The starting design is an 83-residue helical minibinder set against the carrier domain of polyketide synthase PksL from Bacillus subtilis.

Target sequence: ITAEALCDELTAGLAEVLYMDQNEIDPDEAFIDIGMDSITGLEWIKAINKQYGTSLNVTKVYDYPTTRDFAVYLAHEL

Starting binder sequence: SYIEDIIKLLQAAQTALKNAKSNDEFVKTFESYEEKTLKAVDKHMGDTTLAKFRRWFFGEKFSLKQKDSVVEILQNIVDALRQ

Backbone model:
Amino acid sequence: ITAEALCDELTAGLAEVLYMDQNEIDPDEAFIDIGMDSITGLEWIKAINKQYGTSLNVTKVYDYPTTRDFAVYLAHEL
Amino acid sequence: SYIEDIIKLLQAAQTALKNAKSNDEFVKTFESYEEKTLKAVDKHMGDTTLAKFRRWFFGEKFSLKQKDSVVEILQNIVDALRQ
Repeated sequence: ITAEALCDELTAGLAEVLYMDQNEIDPDEAFIDIGMDSITGLEWIKAINKQYGTSLNVTKVYDYPTTRDFAVYLAHEL
Repeated sequence: SYIEDIIKLLQAAQTALKNAKSNDEFVKTFESYEEKTLKAVDKHMGDTTLAKFRRWFFGEKFSLKQKDSVVEILQNIVDALRQ
């Protein structure tokens, strides 16, 4: 799966967790500025782990703090 | 080490938060361990992992409804500190 396609999938999942429309999420905006908190960050990471069979730690959102950065990282993990 | 001391505080927080029986008890317990943990983290702010969590998790407000998630986030922090 390409990082670009993964970014679209991650954006959709994040929109669902935050109760937003997918088009409201700028993939280059930091998660904290979008409105993510520790609880929604945990929910989002758990959904990613379930969907892709990974075991990511919620703290990865600080290492890769935008949806695009996270998608690039995750593409390498898959 | 200071990492082990912080892990012990976080694990104690997990146990105490799991045992909280009312929202007031949960909130007071979280605030107590938040204060202790932030003081320990402030002494070692050069640690990148601790700095990341200070900015996000410490300082947030949680309720008893969020107990399971809060305990799970604490475990994620413990796991990250052990790496």

The structures are models, and every verdict on binding comes from computation, with no experiment to confirm it.

On binder helix 3, K52 lies against target Y62, F53 against target T59, and W56 among target I32, M36, D37, S38 and Y62. In the following loop, E60 hydrogen-bonds to target S38, while F62 and Q66 rest on target I39. From helix 4, S69 touches target I39, I73 covers target S38, I39 and L42, E72 forms a salt bridge with target K46, and N76 hydrogen-bonds to target N57 and V58.

Each design makes substitutions in the parent sequence, meaning the best binder so far.

## Design 1

What follows from T49→S and K52→L in helix 3, where T49 has no lasting target contact and K52 leans on target Y62?

The design is a better predicted binder and becomes the parent sequence. L52 keeps the contact with target Y62, whose ring can accommodate either leucine or the hydrocarbon stem of lysine, and S49 has no steady partner. Target T59 trades binder F53 for A80, and binder S69 eases off target I39. The binder may be seated a little differently, but neither substitution can be credited alone.

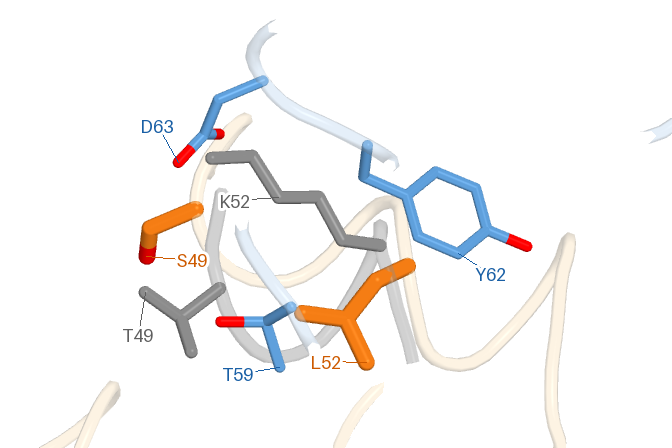
K52→L and T49→S are shown with target T59, Y62 and D63, with old side chains gray, new ones orange and target residues blue. These views use one predicted model apiece and draw its polar contacts as dashes; a bond that most other predictions lack is treated as absent in the text.

## Design 2

K36 and L64 lack steady target contacts, Q66 touches target I39, and N76 hydrogen-bonds to target N57 and V58. How do K36→L, L64→K, Q66→D and N76→H fare together?

They give a far poorer predicted binder and are discarded. The model cannot place this binder reliably, so there are no new contacts to explain the drop or implicate any one substitution.

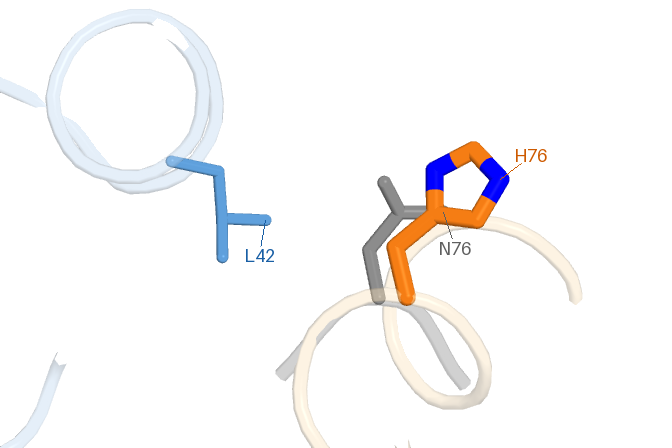
N76→H appears beside target L42, with the old binder superimposed on the new pose.

## Design 3

What if N76→H, at the site facing target N57 and V58, comes with E34→K and Q60's introduction through E60→Q? E34 has no regular partner, while E60 hydrogen-bonds to target S38 near the negatively charged target D37.

This is a slightly better predicted binder, and all three substitutions enter the parent sequence. H76 preserves the hydrogen bonds and also reaches target L42. Neutral Q60 still bonds to target S38, without putting like charges together. Elsewhere, binder S49 meets target Y62 and hydrogen-bonds to target D63, and L50 replaces A80 against target T59. Several small adjustments may add up, but none is isolated.

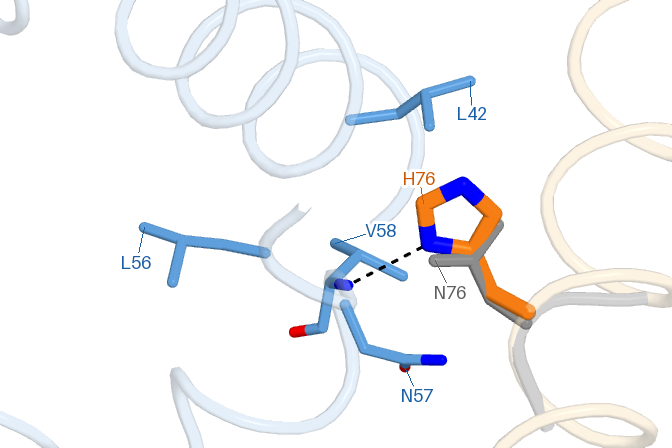
N76→H is shown among target L42, L56, N57 and V58.

## Design 4

Q60 bonds to target S38, Q66 only grazes target I39, and K18 and L64 make no lasting contact. What do K18→Q, Q60→E, L64→K and Q66→D do?

Predicted binding is about the same, so the parent sequence stays. D66 rests on target I39, and E60 keeps the hydrogen bonds despite its proximity to target D37. Glutamate and glutamine both accept hydrogen bonds, which may matter more here than charge.

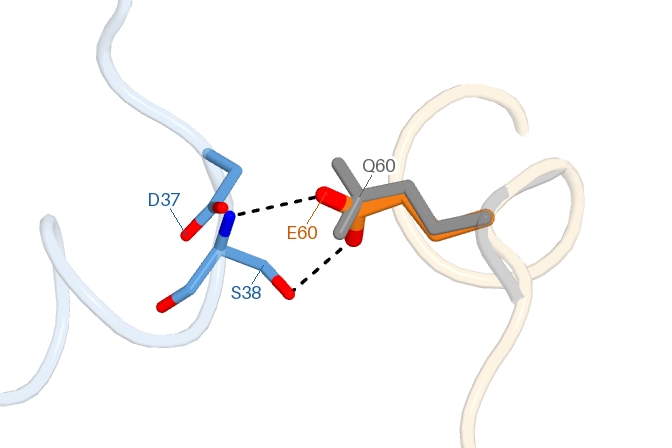
Q60→E is drawn with target D37 and S38.

## Design 5

How does the binder respond to just I3→V, at a helix 1 position without steady target contact, and Q66→D, where glutamine brushes target I39?

It is a comparable predicted binder, and neither substitution is kept. V3 finds no partner, while D66 sits more fully against target I39. A charged carboxylate probably gains little from meeting a nonpolar side chain.

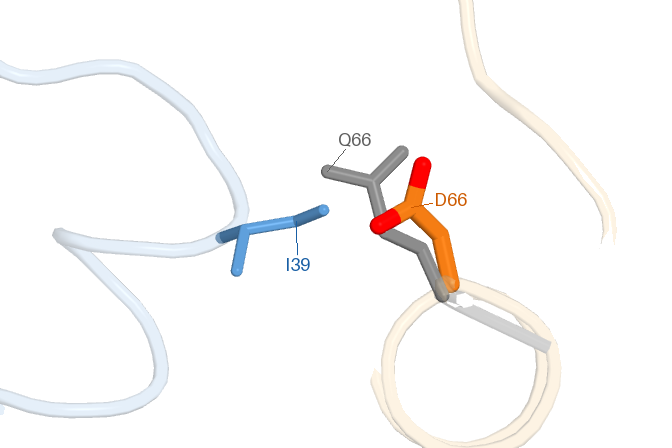
Q66→D is shown next to target I39.

## Design 6

K36 has no regular target partner, Q60 bonds to target S38, and Q66 skims target I39. What comes of K36→L, Q60→E and Q66→D?

The prediction hardly moves, and the parent sequence is retained. L36 remains unengaged, E60 touches target D37 as well as bonding to S38, and D66 meets target I39. Binder F53 loses contact with target V61, and W56 with target S38, suggesting some latitude in how helix 3 sits.

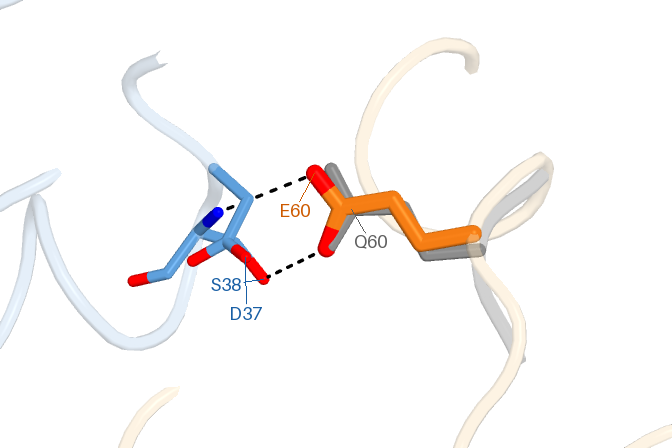
Target D37 and S38 are shown around Q60→E.

## Design 7

Suppose Q60→E and Q66→D, at the sites facing target S38 and I39, are joined by L64→K and L74→M, where neither leucine has a steady target contact. What happens?

The design is a similar predicted binder and is set aside. E60 bonds to target S38, D66 touches target I39, and K64 and M74 gain no partner. Methionine probably preserves enough of leucine's nonpolar bulk in helix 4.

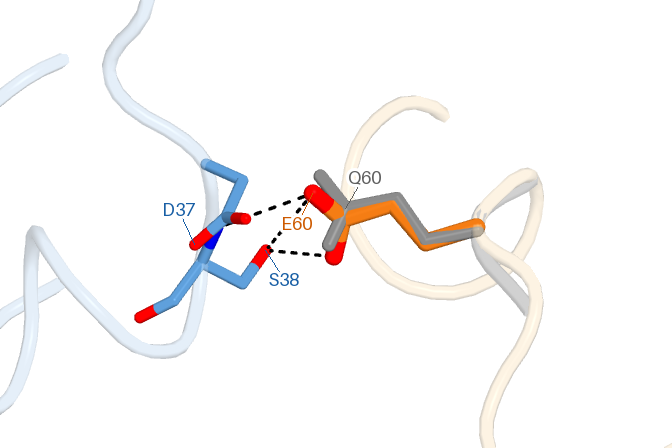
Q60→E appears alongside target D37 and S38.

## Design 8

E35 has no lasting target contact. What is the effect of reversing its charge with E35→K, along with Q60→E and Q66→D beside target S38 and I39?

Predicted binding stays level, leaving the parent sequence in place. K35 has no partner, E60 and D66 meet target S38 and I39 respectively, and binder F57 now rests on target S38. An added contact need not bring a predicted gain.

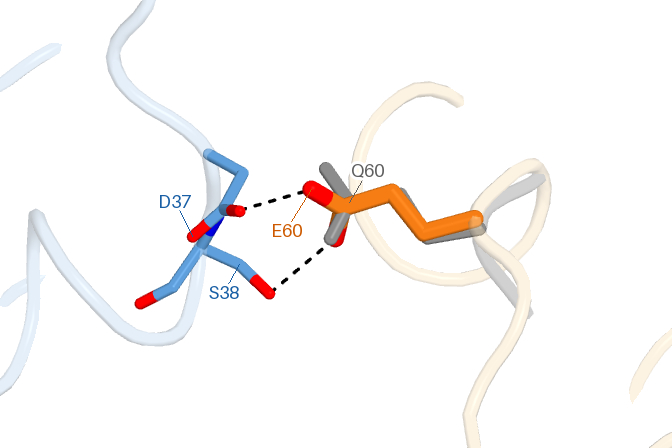
The view shows Q60→E with target D37 and S38.

## Design 9

Binder F62 lies on target I39, S69 lightly brushes target I39 and L42, and E72 touches target L42 and pairs with target K46. Where do F62→I, S69→F and E72→Y lead?

The result is a much poorer predicted binder, and it is dropped. No dependable bound arrangement emerges, so contacts cannot explain it. One possibility is that replacing small serine with a ring, one helical turn from another new ring, crowds the face of helix 4.

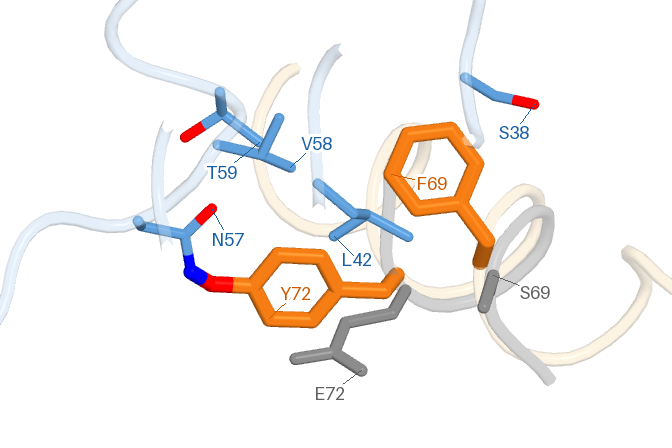
E72→Y and S69→F are shown with target S38, L42, N57, V58 and T59, with the old binder overlaid on the new pose.

## Design 10

E72 touches target L42 and forms the salt bridge to K46, while H76 contacts target L42 and hydrogen-bonds to N57 and V58. What happens with the nonpolar pair E72→I and H76→F?

The design is a roughly equivalent predicted binder and is not adopted. I72 retains target L42 but loses the salt bridge. F76 keeps histidine's neighbors and its backbone bond to target N57, but cannot hydrogen-bond to target V58. Binder I73 also leaves target I39. Nonpolar packing may offset these losses, or the lost interactions may contribute little.

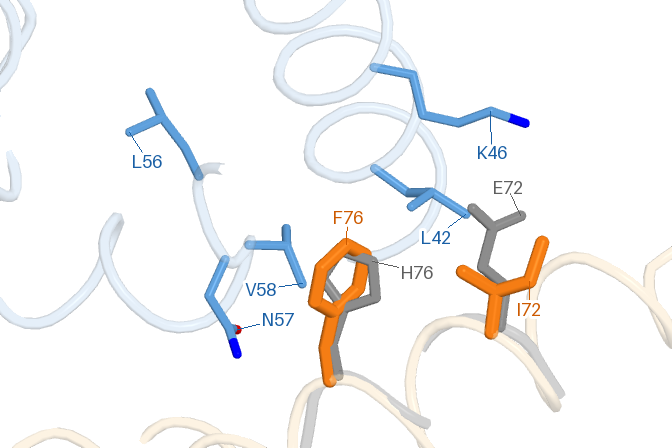
H76→F and E72→I are drawn with target L42, K46, L56, N57 and V58.

## Design 11

L52 meets target Y62, Q60 bonds to target S38, F62 covers target I39, and H76 spans target L42, N57 and V58. How do L52→K, Q60→E, F62→H and H76→Q compare?

There is little change in predicted binding, and the parent sequence stands. K52, E60 and H62 keep those partners, and Q76 retains the hydrogen bonds while losing target L42. These sites seem to accept different side chains that can make similar contacts.

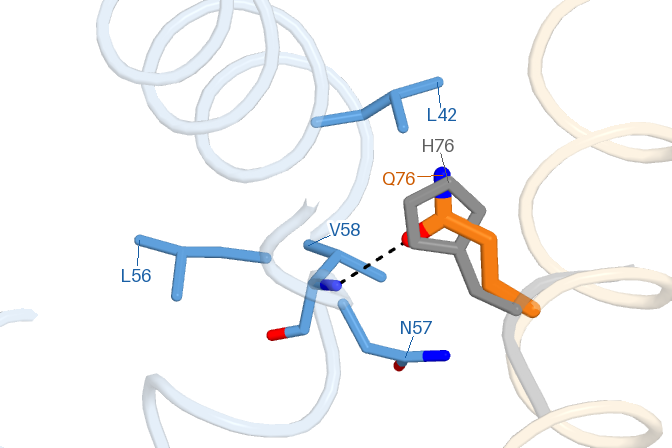
H76→Q is shown near target L42, L56, N57 and V58.

## Design 12

D5, R54 and K65 have no steady target contacts, and Q60 bonds to target S38. What results from D5→E, R54→I, Q60→E and K65→D?

A better predicted binder emerges, and all four substitutions pass into the parent sequence. E5, I54 and D65 have no lasting partners, and E60 still bonds to target S38. Binder Q66 settles onto target I39, and A80 onto target T59.

Q60→E has accompanied several unchanged outcomes, so the other substitutions may act indirectly, through the binder's shape or its more negative charge. The contacts do not settle the cause.

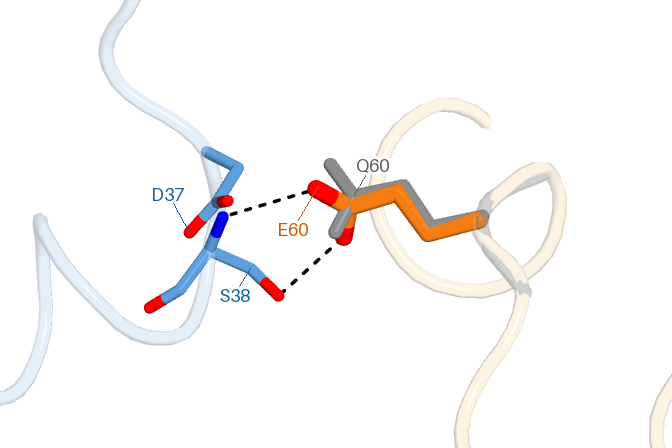
Q60→E is pictured beside target D37 and S38.

## Design 13

L52 touches target Y62, and H76 touches target L42, N57 and V58. What does restoring the starting residues with L52→K and H76→N do?

It yields a comparable predicted binder, so L52 and H76 remain. K52 still meets target Y62, and N76 keeps the hydrogen bonds without reaching target L42. This suggests that neither leucine nor histidine is essential, although each arrived in an improved design.

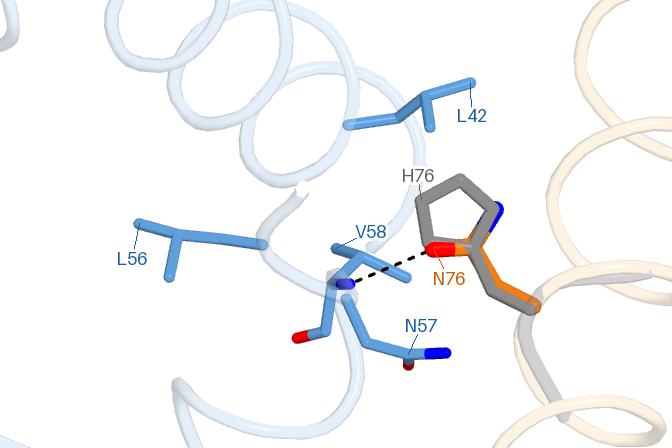
H76→N appears with target L42, L56, N57 and V58.

## Design 14

Binder F57 grazes target S38, D79 just reaches target N57, and Q83 has no steady partner. What follows from F57→T, D79→S and Q83→W?

Predicted binding is essentially unchanged, and the substitutions are left behind. T57 and S79 make the same glancing contacts, W83 finds no partner, and binder S49 no longer presses against target D63. The substituted positions probably lie too far toward the margins to matter much.

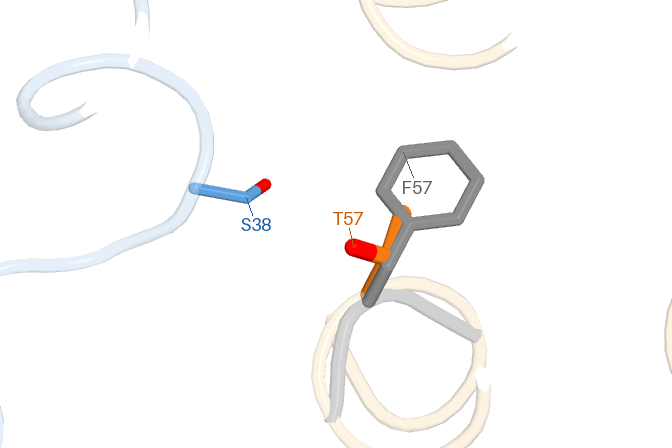
F57→T is shown beside target S38.

## What the predictions favor

Design 12 is the best overall and a far better predicted binder than the start. It carries D5→E, E34→K, T49→S, K52→L, R54→I, K65→D and N76→H, with position 60 back at glutamate.

Final binder sequence: SYIEEIIKLLQAAQTALKNAKSNDEFVKTFESYKEKTLKAVDKHMGDTSLALFIRWFFGEKFSLDQKDSVVEILQHIVDALRQ

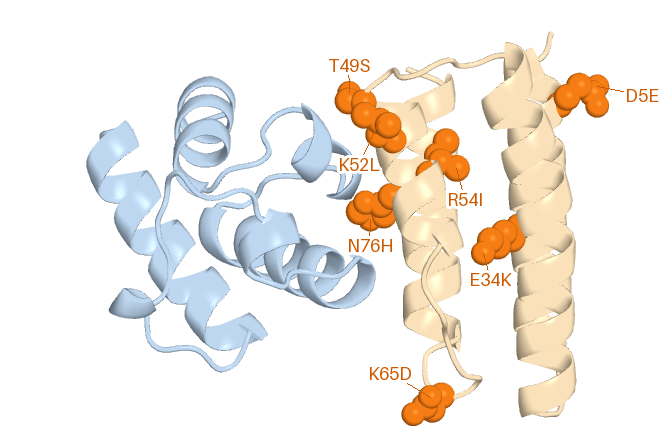
The final complex shows the target in pale blue and the binder in pale orange, with side chains that differ from the start as orange spheres.

The predictions favor a largely nonpolar face on helices 3 and 4. Aromatic W56 sits among target I32, M36, D37, S38 and Y62, and F53 covers target V58, T59, V61 and Y62. Aliphatic I73 lies across target S38, I39 and L42. These three are never substituted, so their importance is inferred from contacts. Around them, L50 and A80 meet target T59, and small, polar S49 hydrogen-bonds to target D63.

Other binder sites allow a choice: leucine or lysine at 52 against target Y62, glutamate or glutamine at 60 to bond with target S38, and a phenylalanine or histidine ring at 62 over target I39. Position 76 accepts histidine, asparagine, glutamine or phenylalanine against target N57 and V58. Position 72 takes glutamate or, alongside F76, isoleucine against target L42.

The predictions disfavor combining F62→I with bulky rings at 69 and 72, so keeping 69 small is the cautious choice. They also disfavor K36→L, L64→K, Q66→D and N76→H together, although each is tolerated in other company, so substitutions are best judged in the sequence that will carry them.